Student: The target is a DUF2019 domain-containing protein from an unclassified Rhodoblastus.

Target sequence: MVIKWSQLVIPDLVQEFKQSAMTYYSACDDENFRKQKVKVKHTNKIIEALDCFGAEGRLALVPLLDDPDQGIRVVAAAFLLKRFPEQAIAALEEVRKGPTYFPRMDAWSFLDSYAKGKWCR

Starting nanobody, numbered sequentially: QVQLVESGGGLVQPGRSLRLSCAASGYISRINGMAWYRQAPGKQRELVASILAFGFINYADSVKGRFTISRDNGKNTVYLQMNSLKPEDTAVYYCNVIPYDYWGQGTQVTVSS

Predicted structure:
Amino acid sequence: MVIKWSQLVIPDLVQEFKQSAMTYYSACDDENFRKQKVKVKHTNKIIEALDCFGAEGRLALVPLLDDPDQGIRVVAAAFLLKRFPEQAIAALEEVRKGPTYFPRMDAWSFLDSYAKGKWCR
Amino acid sequence: QVQLVESGGGLVQPGRSLRLSCAASGYISRINGMAWYRQAPGKQRELVASILAFGFINYADSVKGRFTISRDNGKNTVYLQMNSLKPEDTAVYYCNVIPYDYWGQGTQVTVSS
């Protein structure tokens, strides 16, 4: 049951990232706070594993900025804002205008915070 | 629809610590992000710290390394641990739910010898 994120290759980590983001927003819709916390933890561990590959790890998330799922787009953009700000901002602006409540609100908060301060990750 | 209650302020000597709390009620399924602002007499309200989804955190330069923002894991409570307090930290501290314009009444922090 326990996934060893550090043992996965980049394509597998990207697939797990997509699944984690979709499940997170489904859990938001269901008001399932426990699952929300689990998927935040999974996503952060996936990012840590991607970072072990150097710049190639984060770069592998860039195609997700065009994913049809708004939840995947917004989470990928958040973790790309520091390194690929122009592309990430464009994706966040698109999601902010979109129909899906929780991704839209997260996009708005990420853009607002990025404009006002430092983005460390 | 969201109500915010700040607490934990007080009068303390320089170099001491305080821990502020903010409880949000109303819409409780998930709060996207929360922030602490402060306003000193005669000054504009300024951002102190924010915490967003997935643990994205920002601090004002003047408090970085001294203040720590945190959340109660998925609950609608946010904290500000304020260490090494200085007289220039004296202000009314407000919490806010990002990106909304909801504010509490604030809690006074006074740092004075």

Tutor: Every structure and effect here is a computed prediction, and none rests on a binding measurement.

Student: What happens with Leu52→Tyr and Phe54→Asn in the binder's CDR2?

Tutor: The variant ranks far lower, with no reliable bound structure. In the parent sequence, Leu52 rests against the target's Ser109, Phe110 and Trp119, while Phe54 meets its Tyr24, Val40, Thr43, Val75 and Phe79. Both patches are largely nonpolar. Tyrosine may crowd one and asparagine may be too polar for the other, but their effects cannot be separated.

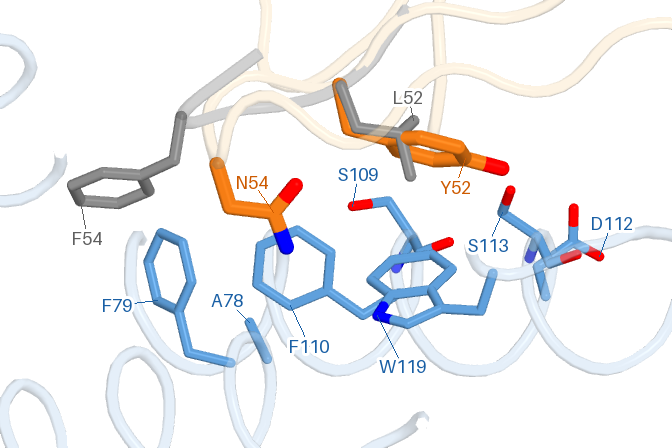
Leu52→Tyr and Phe54→Asn overlaid on the earlier pose near target Phe79, Phe110 and Trp119, with old side chains gray, new ones orange and target residues blue. Here and below, any dashes link polar atoms that lie close in one sampled model; the text follows the consensus of the predictions, so the two can differ.

Student: And Leu52→Ile, Ala53→Pro and Phe54→Gly together?

Tutor: That is a large predicted loss, and no dependable pose emerges. Glycine removes the ring at 54, isoleucine reshapes 52, and proline constrains the backbone where Ala53 touches the target's Phe110. Any of these could unsettle the loop.

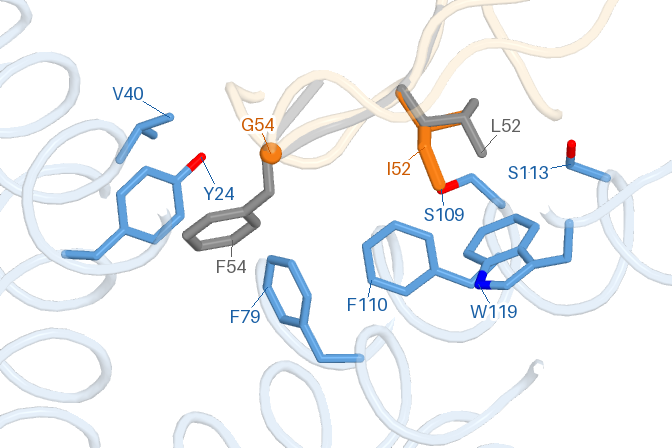
Leu52→Ile and Phe54→Gly overlaid on the earlier pose beside target Tyr24, Val40, Phe110 and Trp119.

Student: What about Tyr100→Leu in CDR3?

Tutor: It is predicted to bind better and becomes the parent sequence. Tyrosine only grazes the target's Tyr101 and Met105, whereas leucine lies against its Trp108, whose broad ring suits a nonpolar partner. CDR1 may contribute too: the binder's Tyr27 now meets target Tyr101, and its Arg30 forms a salt bridge with target Glu31.

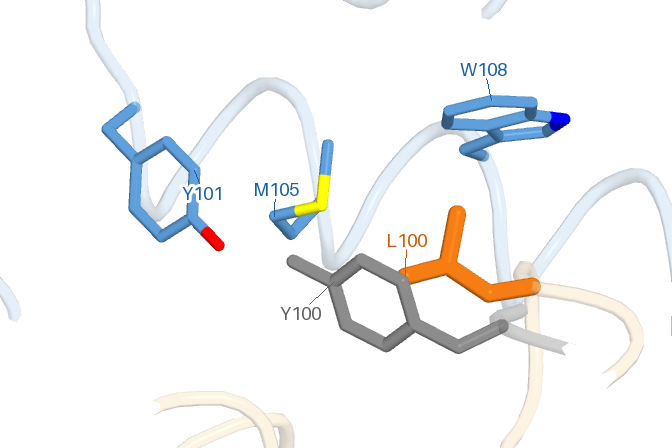
Tyr100→Leu with target Tyr101, Met105 and Trp108.

Student: Suppose we combine Leu52→Phe with Leu100→Glu.

Tutor: The modelled interface deteriorates sharply, leaving the binder's placement uncertain. Phenylalanine may be too bulky beside the target's Phe110 and Trp119, or glutamate's charge may suit its Trp108 poorly.

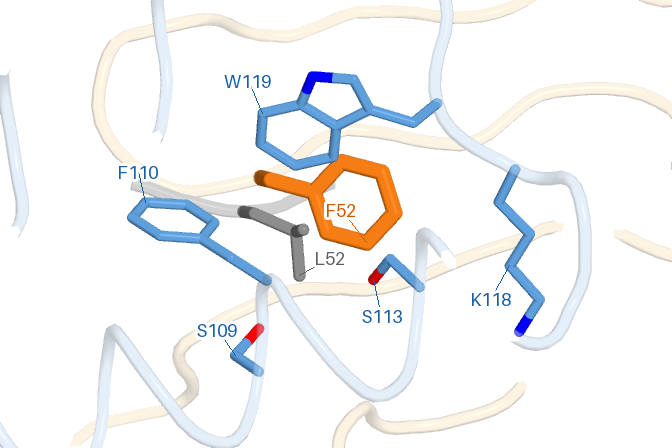
Leu52→Phe with target Ser109, Phe110 and Trp119.

Student: What does Phe54→Gly do alone?

Tutor: It ranks far lower, without a trustworthy pose. Glycine could still offer the backbone hydrogen bonds that Phe54 makes to the target's Asn44 and Arg121, but it has no side chain to cover Tyr24, Val75 and Phe79. Lost nonpolar contact is the likely cause, perhaps along with a floppier loop.

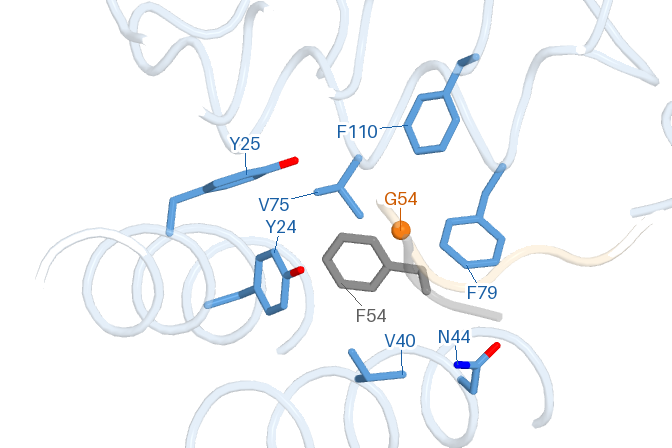
Phe54→Gly overlaid on the earlier pose among target Tyr24, Val40, Val75 and Phe79.

Student: And Leu52→Gly by itself?

Tutor: This too is a large predicted loss, with no convincing complex. Removing just the side chain that meets the target's Ser109, Phe110 and Trp119 is enough, which suggests that Leu52 is an anchor.

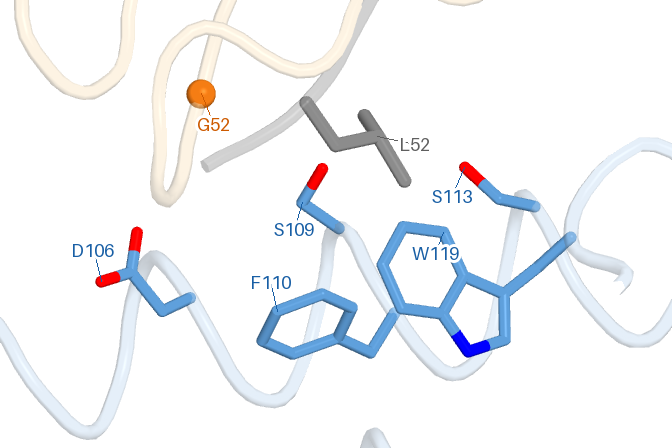
Leu52→Gly with target Ser109, Phe110 and Trp119.

Student: How do Ile31→Asp in CDR1, Phe54→Asp and Gly55→Ala fare?

Tutor: The variant is predicted to bind far worse, and its pose is unresolved. Ile31 only brushes the target's Tyr101 and Met105, as Gly55 does its Arg121. I suspect the charge at 54, since burying aspartate among nonpolar groups is costly, but the other changes may contribute.

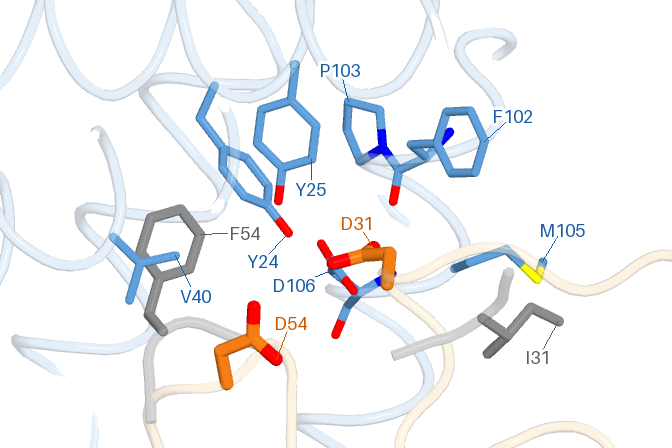
Ile31→Asp and Phe54→Asp overlaid on the earlier pose near target Tyr24, Val40, Phe102 and Asp106.

Student: What comes of Ile98→Leu in CDR3?

Tutor: It ranks about level, so the parent sequence stays. Isoleucine sits against the target's Ser109 and Asp112, which leucine scarcely reaches. The binder's Arg30 shifts its packing from target Glu31 to Tyr101, replacing its own Tyr27 there, and its Asp61 loses a salt bridge to target Lys118. These differences may cancel or simply matter little.

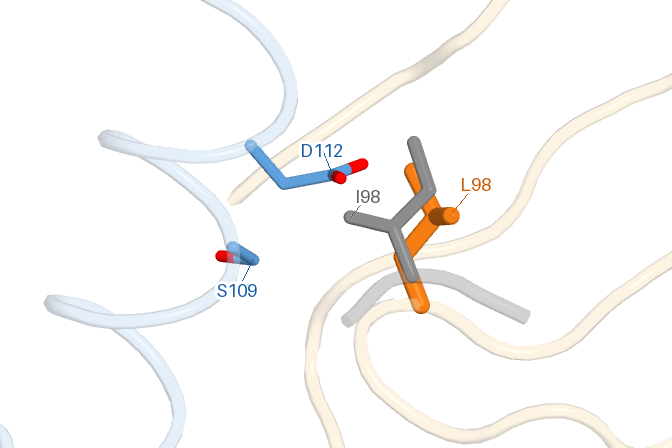
Ile98→Leu with target Ser109 and Asp112.

Student: And Phe56→Asp in CDR2 with Ile98→Val?

Tutor: The predicted loss is large, and no pose is credible. Phe56 nestles among the target's Ala78, Phe79, Phe110, Trp119 and Arg121. Putting a small charged group into that aromatic cluster seems more damaging than trimming residue 98, though neither change is isolated.

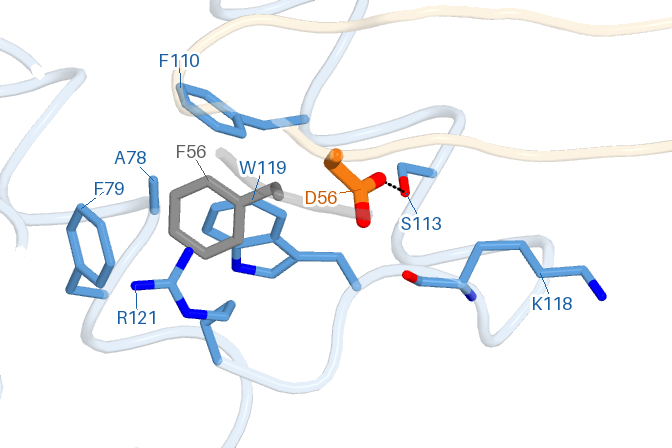
Phe56→Asp with target Phe79, Phe110, Trp119 and Arg121.

Student: What about Phe54→Leu with Gly55→Asp?

Tutor: The modelled interface improves, and both changes enter the parent sequence. Leucine touches fewer target residues than phenylalanine, but keeps Tyr24 and Val75, and its backbone now hydrogen-bonds to Tyr24. Asp55 reaches the target's Val40. The binder's Asn32 and Ala53 also settle against target Asp106, although Asp61 loses its salt bridge. Position 54 apparently needs nonpolar bulk but no ring, and neither change can take sole credit.

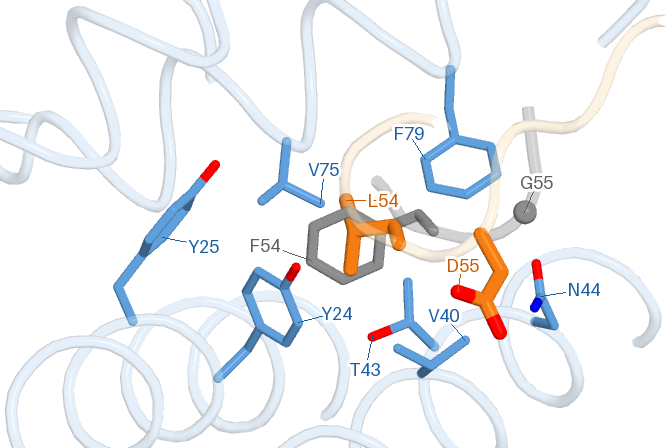
Phe54→Leu and Gly55→Asp with target Tyr24, Val40, Asn44 and Val75.

Student: How does Ile31→Glu turn out?

Tutor: It is predicted to bind worse. Isoleucine has only glancing contact with the target's Tyr101 and Phe102, while glutamate lies against Tyr24 and Phe102 and hydrogen-bonds to Tyr24. However, its negative charge comes close to target Asp106, and the binder's Asn32 loses its hold on that residue. Repulsion plausibly outweighs the added contacts.

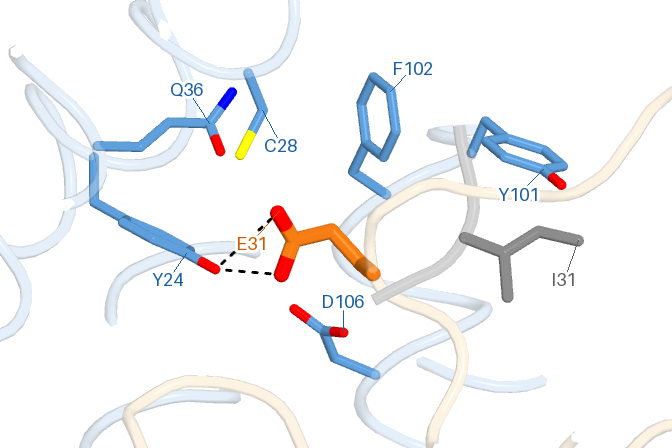
Ile31→Glu with target Tyr24, Phe102 and Asp106.

Student: What does Phe56→Met do?

Tutor: The ranking is essentially unchanged, and Phe56 stays. Methionine keeps the target's Phe79, Trp119 and Arg121 while giving up Ala78 and Phe110. A long, flexible, nonpolar side chain seems an adequate substitute for the ring.

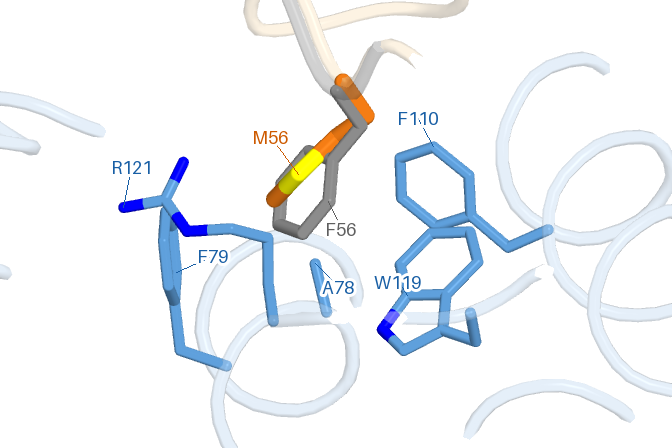
Phe56→Met with target Ala78, Phe79, Phe110, Trp119 and Arg121.

Student: And Ser29→Glu and Asn32→Ser in CDR1, with Asn58→Arg in CDR2?

Tutor: Together they give a predicted gain and are carried forward. Residue 29 moves from the target's Phe33 to its Tyr101 and Phe102. Ser32 keeps asparagine's hydrogen bond to target Asp106, adds one to Ser109 and touches Met105. Arg58 trades asparagine's contacts with target Lys118 for hydrogen bonds to Ser113 and contact with Gly117.

The binder's Arg30 also gains a salt bridge to target Asp106 and a hydrogen bond to Tyr24, while backbone bonds from binder residues 30 and 54 disappear. A better polar network around Asp106 may explain the gain, but the credit cannot be divided.

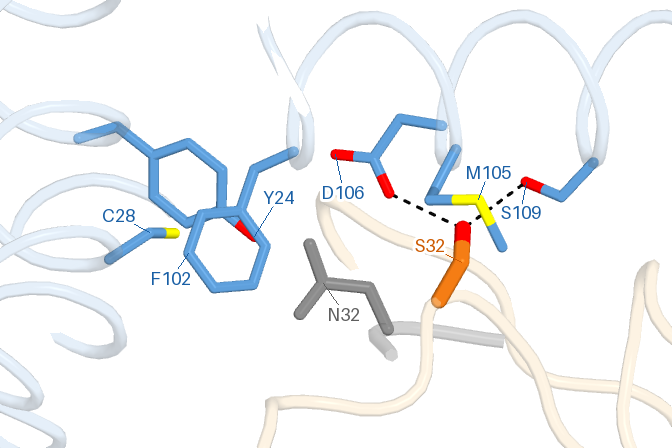
Asn32→Ser with target Met105, Asp106 and Ser109.

Student: What happens with Ala53→Leu?

Tutor: It ranks lower. Leucine retains alanine's contacts with the target's Asp106 and Phe110 and adds Tyr24, but the binder's Ser32 loses target Met105. The contacts do not clearly explain the loss; extra bulk beside the polar network is one possibility.

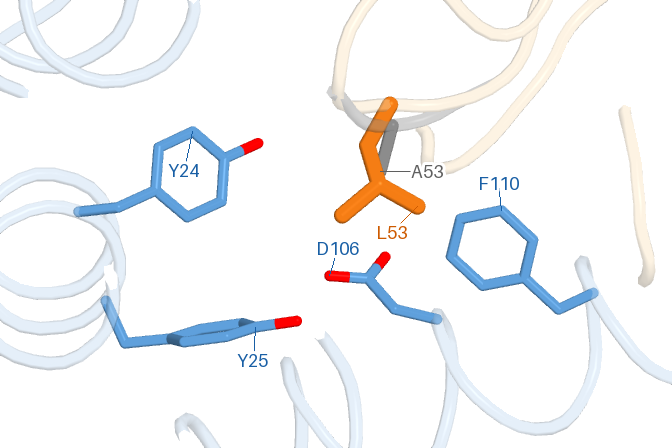
Ala53→Leu with target Tyr24, Asp106 and Phe110.

Student: How about Arg30→Gln, Ser32→Arg and, in CDR3, Pro99→Phe?

Tutor: The modelled interface deteriorates greatly. Arg32 takes over Arg30's bonds to the target's Tyr24 and Asp106, while Gln30 hydrogen-bonds to its Gln36. Yet serine's bond to target Ser109 is gone, and Phe99 meets only Trp108, where proline also meets Met105 and Ser109. The binder's Ile98 and Leu100 lose contacts too. Keeping a salt bridge is evidently not enough, though no single change can be blamed.

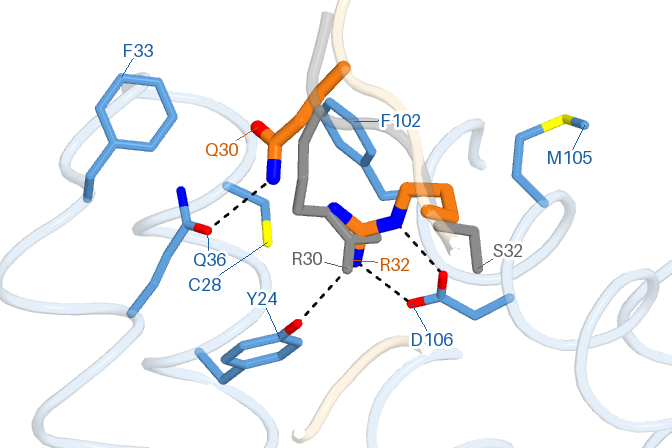
Arg30→Gln and Ser32→Arg with target Tyr24, Gln36, Phe102 and Asp106.

Student: And Pro99→Ala alone?

Tutor: It is predicted to bind much worse. Alanine keeps only the target's Met105, and the binder's Leu100 also comes away from target Trp108. The binder's Arg30 and Ser32 lose their bonds to target Tyr24 and Ser109, respectively, and new contacts elsewhere fail to compensate. Proline probably both fits this helix surface and holds CDR3 in shape.

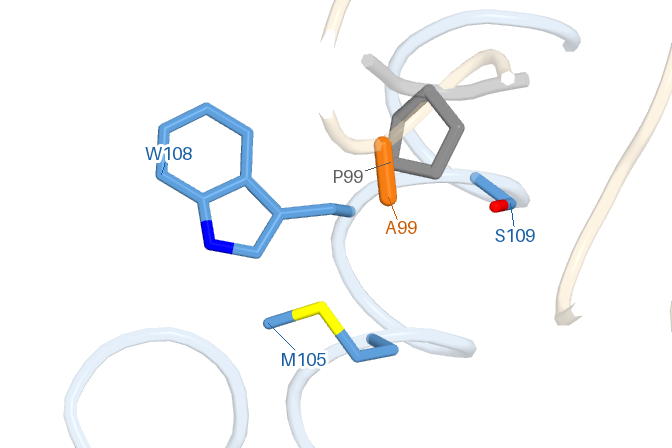
Pro99→Ala with target Met105, Trp108 and Ser109.

Student: What is the effect of Leu52→Gln?

Tutor: That is a predicted loss. Glutamine hydrogen-bonds to the target's Ser109 and Ser113, but gives up leucine's packing against Phe110 and Trp119. Bonds to those serines seem a poor exchange for covering the aromatic rings.

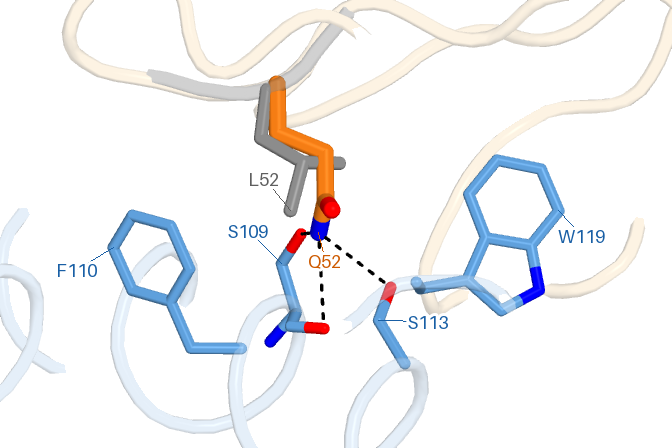
Leu52→Gln with target Ser109, Phe110, Ser113 and Trp119.

Student: What if residue 29 goes back, with Glu29→Ser?

Tutor: The prediction hardly moves, so Glu29 remains. Serine keeps the target's Phe102 and loses Tyr101. This suggests that the earlier three-change gain owes more to Ser32, Arg58 or both.

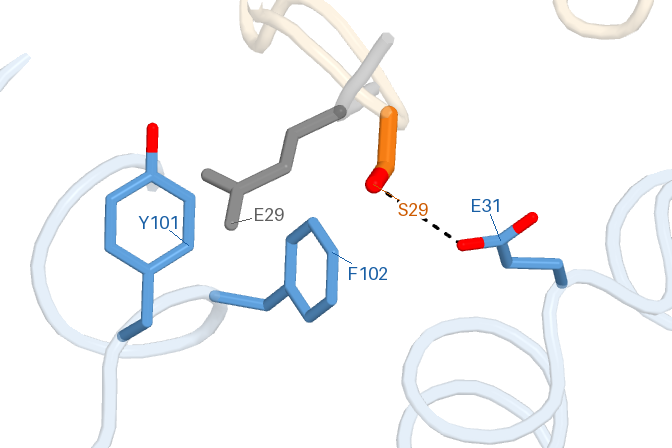
Glu29→Ser with target Glu31, Tyr101 and Phe102.

Student: And Arg30→Trp, Leu52→Val and Phe56→Val?

Tutor: The variant ranks far lower and has no well-defined pose. Tryptophan cannot reproduce arginine's salt bridge to the target's Asp106, and the shorter valines may fall short of its Phe110 and Trp119. Any or all of these could be responsible.

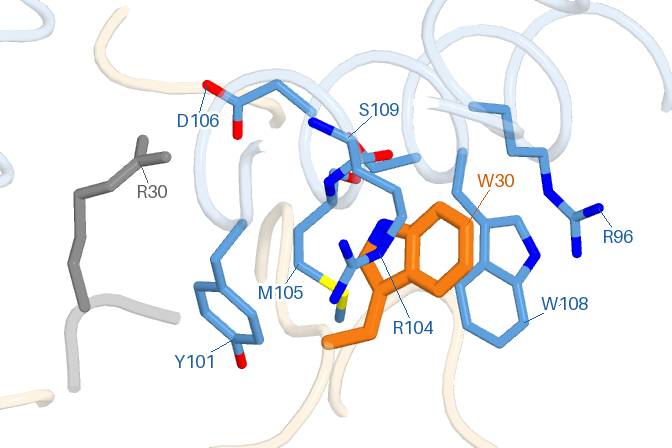
Arg30→Trp overlaid on the earlier pose near target Tyr101, Met105, Asp106 and Trp108.

Student: Which design ranks highest overall?

Tutor: The one carrying Ser29→Glu, Asn32→Ser, Phe54→Leu, Gly55→Asp, Asn58→Arg and Tyr100→Leu. It is predicted to bind far better than the start, and its modelled interface is confident.

Final sequence: QVQLVESGGGLVQPGRSLRLSCAASGYIERISGMAWYRQAPGKQRELVASILALDFIRYADSVKGRFTISRDNGKNTVYLQMNSLKPEDTAVYYCNVIPLDYWGQGTQVTVSS

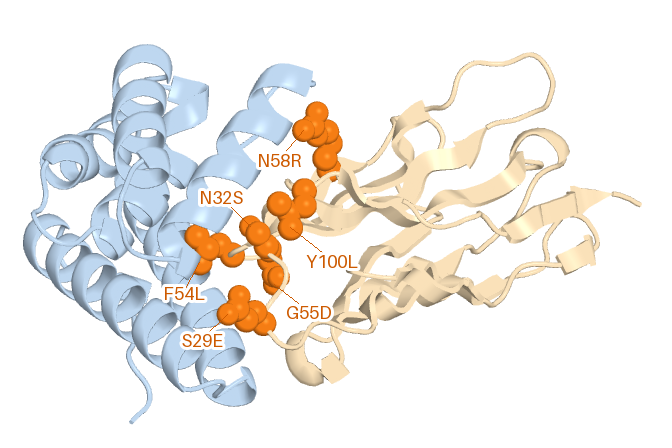
The final complex, with the target pale blue, the binder pale orange and side chains that differ from the start as orange spheres.

Student: So what does this target want from a binder?

Tutor: The predictions favor a nonpolar core in CDR2: leucine at 52 against the target's Phe110 and Trp119, leucine or phenylalanine at 54 against its Tyr24 and Val75, and phenylalanine or methionine at 56 against its Phe79 and Trp119. In CDR3, they favor Pro99 and Leu100 over the target's Met105 and Trp108.

Around that core, the best design offers Arg30 and Ser32 to the target's Asp106, Arg58 to its Ser113 and Asp55 to its Val40, though their individual contributions remain uncertain. Binder positions 29 and 98 tolerate the single swaps tried.

The predictions argue against glycine at 52 or 54, polar glutamine at 52, enlarging Ala53 to leucine, replacing Pro99, and placing a negative charge at 31 beside the target's Asp106. Added hydrogen bonds do not appear to repay lost nonpolar packing or like-charge repulsion.